The target is a helix-turn-helix protein from Fodinibius.

Target sequence: MASTLFTYFVSLCIYSSMEKQRVQKLFGEGIYEVRMSKNLKQSDVAEKGRLDVTYVSDLERGKYMPSLLTVLKLAKGLGVSPSELINTLQDKDLG

Starting nanobody, numbered sequentially along the chain: QVQLQESGGGLVQAGGSLRLSCAASGNSSSLRRLGWYRQAPGKEREFVAAINRSGNPLYADSVKGRFTISRDNAKNTVYLQMNSLKPEDTAVYYCASGAGRYWGQGTQVTVSS

The two are predicted to dock like this:
Amino acid sequence: MASTLFTYFVSLCIYSSMEKQRVQKLFGEGIYEVRMSKNLKQSDVAEKGRLDVTYVSDLERGKYMPSLLTVLKLAKGLGVSPSELINTLQDKDLG
Amino acid sequence: QVQLQESGGGLVQAGGSLRLSCAASGNSSSLRRLGWYRQAPGKEREFVAAINRSGNPLYADSVKGRFTISRDNAKNTVYLQMNSLKPEDTAVYYCASGAGRYWGQGTQVTVSS
């Protein structure tokens, strides 16, 4: 009983972590391509968006789930509206 | 394990049109963002267009209004309709997934003036 519940909880945690990583990767891929569509360097985005350039790089590589504030800063850095950025990044099936 | 196969390249006069196709296979996560990059001789690879599974496109500023990307999710195929072609569009065009993590073999597009 307890061992079975433990295995179940561990499986749920692993699955949730894999979902989070997948979303982070998709977000990173999306902002990378938006940046490339505008022929910008990571440093350009970081400077205009008031973000650390290493953080921009890590986001593109899918290392973090950004906060809403980070998304707004990225939009500014990328020279797009927040709604334009969200339309480019969203997918009706994130799984 | 992603496989990408381009077709539809060729020689065309400036002002003309071509339609590129890419048959894609792989797991669904690897195929969520599909797109096109291009590389002219002696130049770095350049982003052209991408499209997500929901059909939301993204274009490089240099091709907006001239190129249209679309996809058929049932066939896992992505298309690039290229209109009003210019000599500077001459390049090898690569189908890509995962923001360029996986590439096809490329198809040559040559635009003569």

Every structure and outcome here is computed, and none is measured.

Trial 1 makes the binder edits L58→A/A99→P, and predicted affinity falls sharply. In the template, here the starting design, L58 (CDR2) rests against target E33, V34, S37 and T88, and A99 (CDR3) against target E29, Y32 and E33. The variant cannot be placed reliably. Lost hydrophobic bulk or a stiffened loop could be responsible.

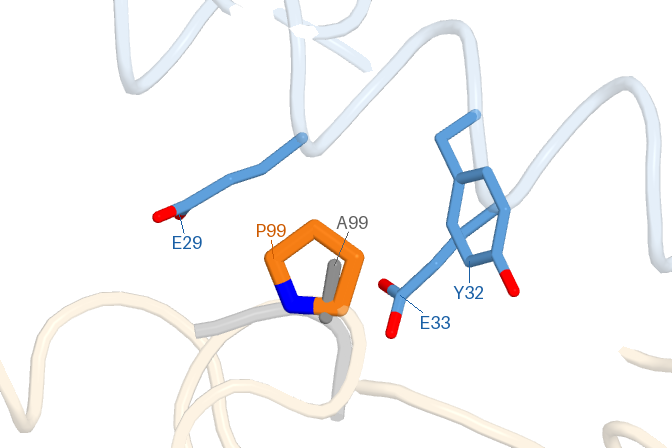
A99→P is overlaid on the earlier pose near target E29, Y32 and E33, with the old side chain gray, the new one orange and target residues blue. Only one of the repeated predictions is pictured each time, with dashes for its possible hydrogen bonds; only those that persist from model to model count as bonds in the text.

Trial 2, R33→D in CDR1, comes out far behind in the prediction. The arginine lies against target G30, forms a salt bridge with target E33 and hydrogen-bonds to the target's T88 backbone. Aspartate yields no dependable binding mode, plausibly because it brings negative charge to an acidic patch.

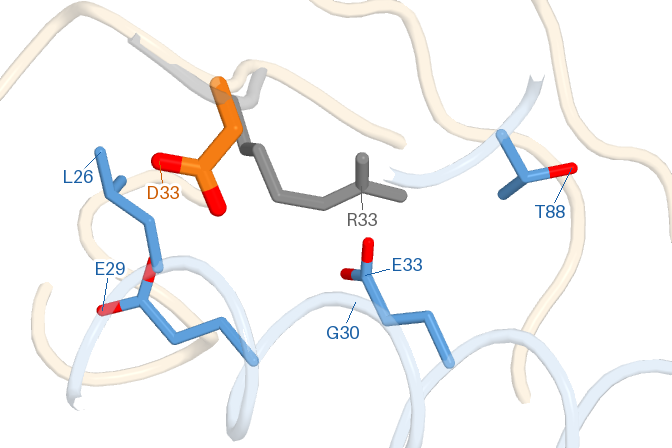
R33→D is overlaid on the earlier pose near target E29, G30, E33 and T88.

Trial 3, S29→M/R33→Q, greatly underperforms in silico. Binder S29, also in CDR1, only grazes target R22, so there is little contact to lose there. The variant's placement is uncertain, but neutral glutamine cannot reproduce the arginine's salt bridge, making it the likelier cause.

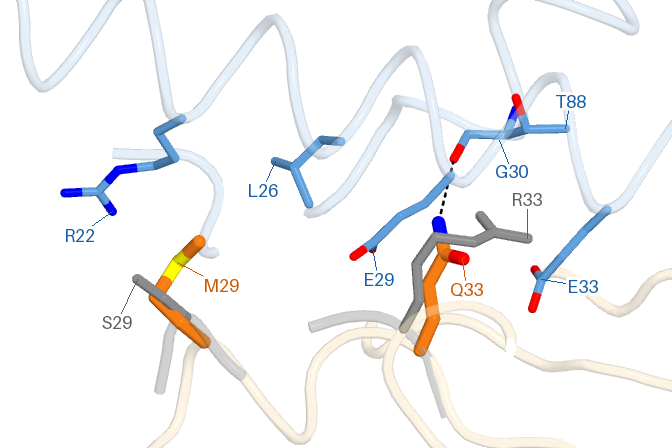
S29→M/R33→Q is shown with target R22, G30, E33 and T88.

Trial 4 tests S29→Y, and predicted affinity is essentially unchanged. Tyrosine leans on target R22 and hydrogen-bonds to its backbone. The added contact brings no evident benefit, so the template keeps serine.

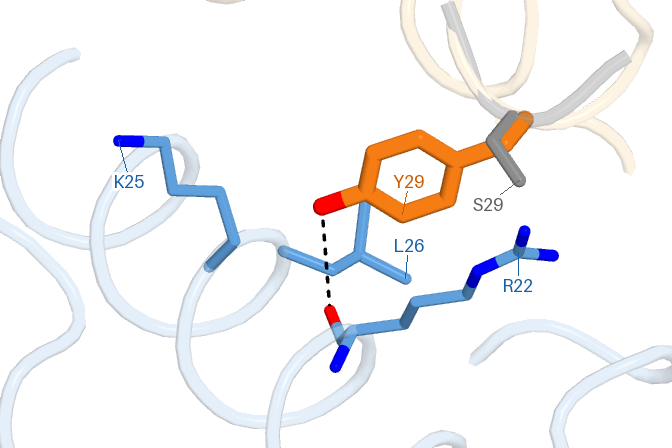
S29→Y is shown with target R22, K25 and L26.

In trial 5, Y59→K/A99→P, the modelled interface deteriorates badly. Either residue at binder position 59 (CDR2) merely brushes target S37. Proline keeps the alanine's contacts with target E29 and Y32 but loses target E33, as do the binder's framework residues Y37 and F47. A new salt bridge from binder D61 to target K38 does not compensate. Proline is suspect, though never tested alone.

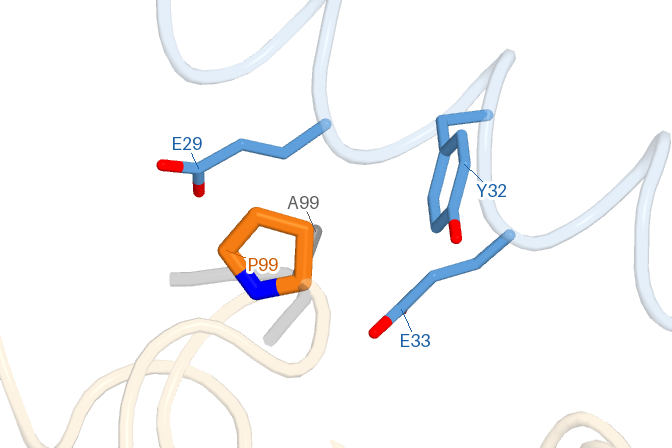
A99→P is shown with target E29, Y32 and E33.

Trial 6, S29→D/R53→W, comes out ahead in the prediction and becomes the template. The aspartate meets target R22 with a complementary charge, forming a salt bridge. In CDR2, tryptophan trades the arginine's salt bridge with target D93 for packing and a hydrogen bond there. Binder R33 also settles against target E33. Either edit could account for the gain.

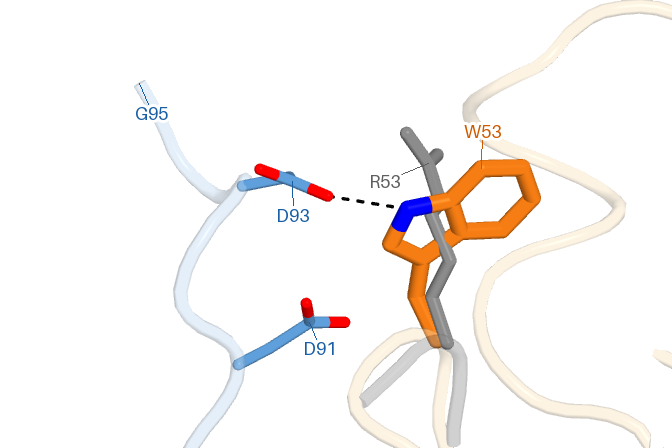
R53→W is shown with target D91, D93 and G95.

For trial 7, R33→Y/L58→I, the predicted effect is negative. Tyrosine covers target E29, G30 and E33 as arginine does, but without the salt bridge. Isoleucine, branched nearer the backbone, loses target S37, while binder F47 and A99 slip off target E33. Both charge and shape may matter.

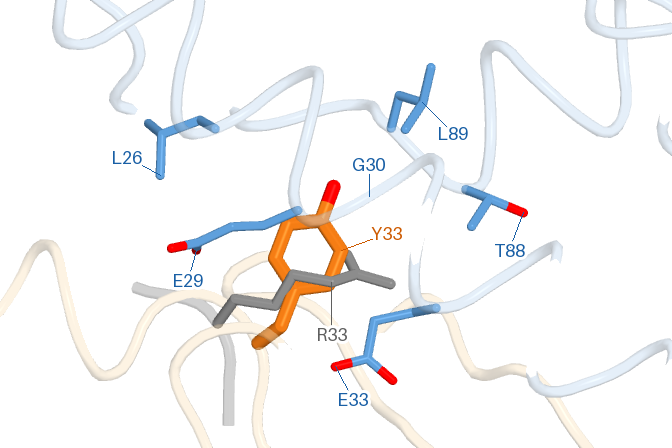
R33→Y is shown with target E29, G30 and E33.

Trial 8 makes A50→G/A99→V, and predicted affinity drops steeply. Glycine gives up a faint CDR2 contact with target E33, while valine keeps the alanine's partners. However, binder R33 loses its packing on target G30 and E33, and binder Y37 its hydrogen bond to the latter. A bulkier CDR3 residue or a more flexible CDR2 may unsettle these neighbors.

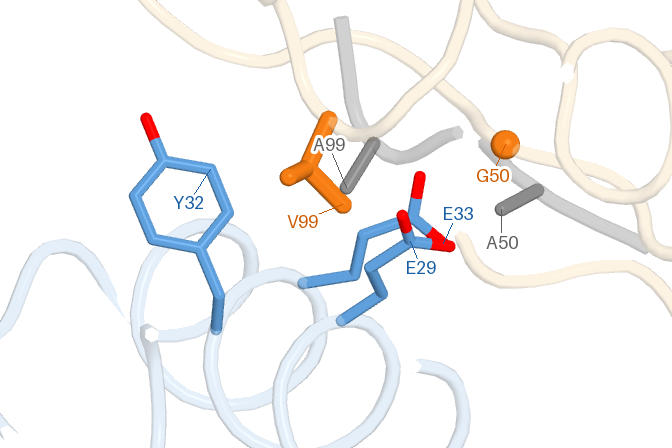
A50→G/A99→V is shown with target E29, Y32 and E33.

Trial 9, R32→L/N56→Y, outperforms the template in silico and replaces it. In CDR1, leucine gives up the salt bridge to target D91 and the hydrogen bond to the target's D93 backbone, but packs against target L26 and D91. In CDR2, tyrosine exchanges hydrogen bonds to the backbone of target N87 and Q90 for packing on target N87 and T88, and binder N52 picks up the N87 bond. Better surface coverage may outweigh the lost polar contacts, though the edits' shares are unknown.

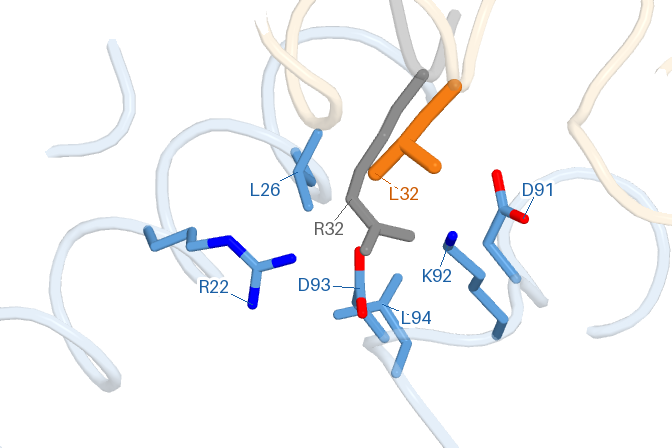
R32→L is shown with target L26, D91 and D93.

Trial 10, Y56→D/R101→E, has a strongly negative predicted effect. Aspartate removes the ring that covers target N87 and T88. In CDR3, glutamate could relieve repulsion from target K25, but would approach target E29, the arginine's salt-bridge partner in the starting design. No reliable complex emerges to check these explanations.

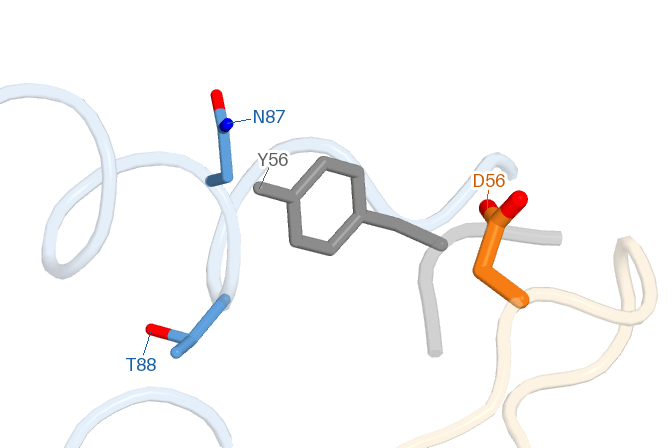
Y56→D is shown with target N87 and T88.

With A50→Y/N52→L in trial 11, the modelled interface deteriorates severely. Tyrosine presses on target E33, while binder R33 shifts toward target L26 and loses its salt bridge. Leucine touches target T88, but its side chain cannot replace the asparagine's hydrogen bonds to the backbone of target N87, T88 and Q90.

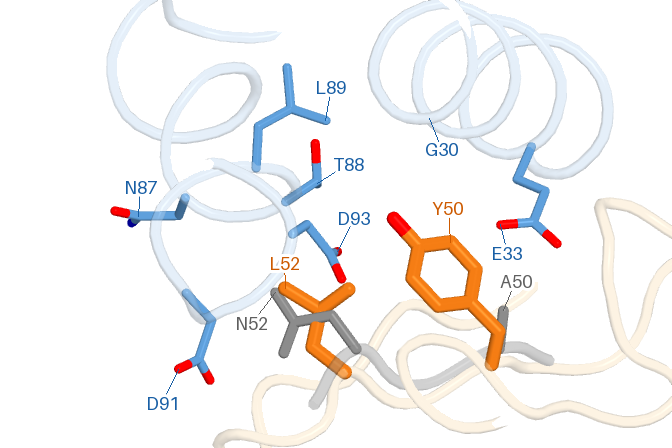
A50→Y/N52→L is shown with target E33, N87 and T88.

Trial 12, A50→H/Y56→L, lands far behind in the prediction. Histidine packs against and hydrogen-bonds to target E33, and binder R33 again loses its salt bridge and turns toward target L26. The repeat suggests that a ring at binder position 50 crowds out the arginine. Leucine also covers less than tyrosine, keeping target N87 but not T88.

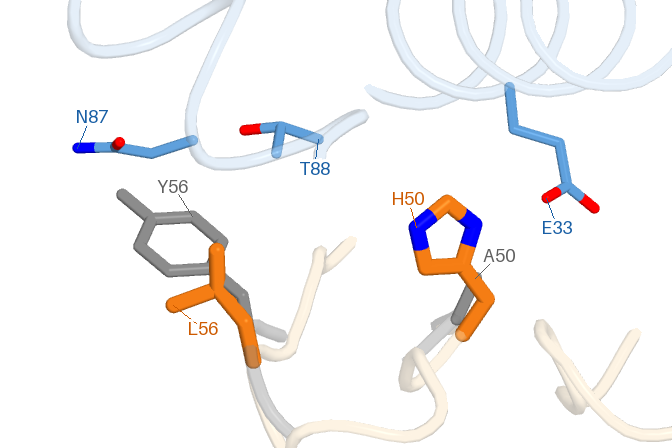
A50→H/Y56→L is shown with target E33, N87 and T88.

Trial 13 is L58→F, and predicted affinity falls a long way. The ring keeps target V34 and S37 but leaves target E33 and reaches target E84. Both side chains are hydrophobic, so shape probably matters, although this modest shift does not fully explain so large a loss.

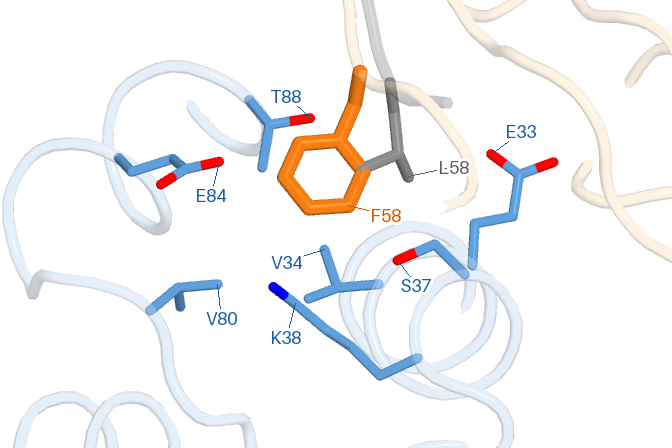
L58→F is shown with target E33, V34, S37 and E84.

Trial 14, R33→S, underperforms heavily in silico. Serine hydrogen-bonds to target E33 and, through backbone, to target E29, but the salt bridge and the reach to target T88 disappear. Binder Y37 also loses its bond to target E33. Short, neutral hydrogen bonding seems a poor substitute for arginine's length and charge.

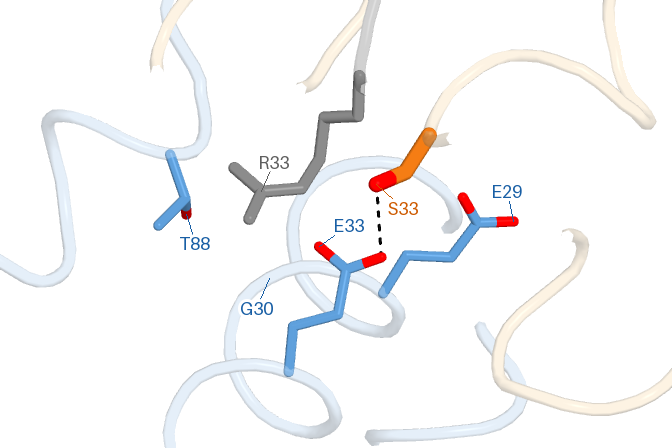
R33→S is shown with target E29, G30, E33 and T88.

In trial 15, S54→K in CDR2, the modelled interface improves, and the edit joins the template. Serine hardly reaches target D91 and K92, whereas lysine packs on target D91. Binder N52 now does too, while losing its bond to the target's T88 backbone. A positive charge may suit this acidic loop, although no salt bridge appears.

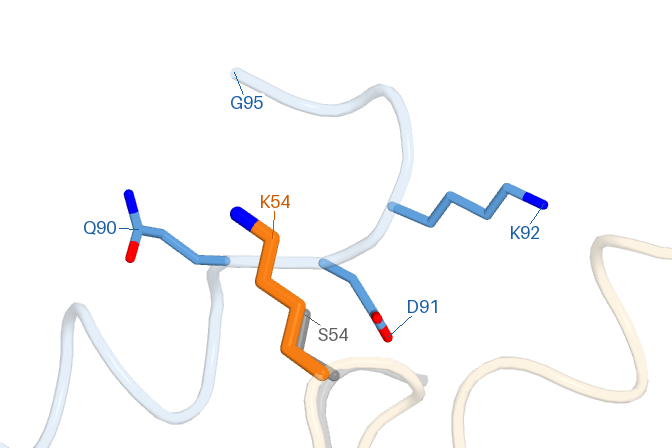
S54→K is shown with target Q90, D91 and K92.

Trial 16, A99→Y, has a sharply negative predicted effect. Tyrosine retains target E29 and E33 but swaps target Y32 for G30. Binder R33 loses its packing on target E29 and G30, and binder Y37 its hydrogen bond to target E33. The ring appears to take space that the arginine needs.

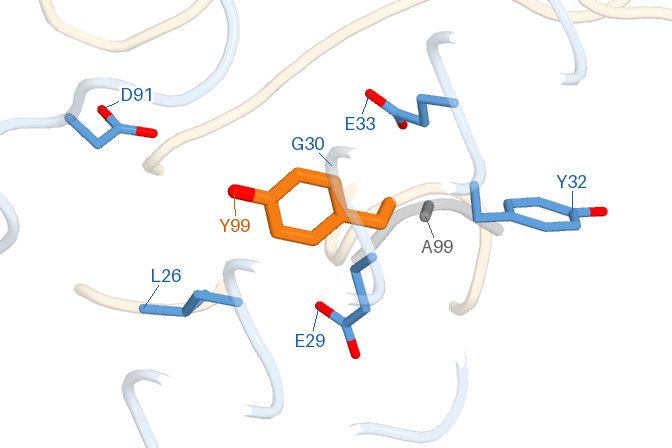
A99→Y is shown with target E29, G30, Y32 and E33.

The best design is the template from trial 15, carrying S29→D/R32→L/R53→W/S54→K/N56→Y. It comes out far ahead of the start in the prediction, with a confidently modelled interface.

Final sequence: QVQLQESGGGLVQAGGSLRLSCAASGNSDSLLRLGWYRQAPGKEREFVAAINWKGYPLYADSVKGRFTISRDNAKNTVYLQMNSLKPEDTAVYYCASGAGRYWGQGTQVTVSS

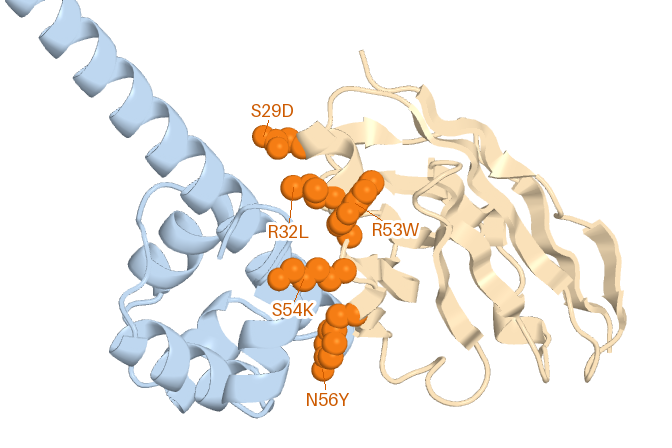
The final complex shows the target in pale blue, the binder in pale orange and the side chains that differ from the start as orange spheres.

The predictions favor preserving the cluster around target E33. Binder R33 supplies a long, positive side chain, Y37 a hydrogen bond, and F47 and L58 hydrophobic packing along the same target helix, with leucine preferred to phenylalanine at 58. Alanine at binder positions 50 and 99 appears to leave this cluster the room it needs.

Around that core, the predictions favor binder D29 opposite target R22, hydrophobic L32 against target L26, and aromatic Y56 over target N87 and T88. Along the target's Q90–K92 loop, they favor N52 for backbone hydrogen bonding and W53 and K54 for packing. Of these, only K54 is supported by an edit made alone.

The predictions disfavor replacing binder R33, putting rings at binder positions 50 or 99, and gaining any new contact at the cost of the salt bridge to target E33.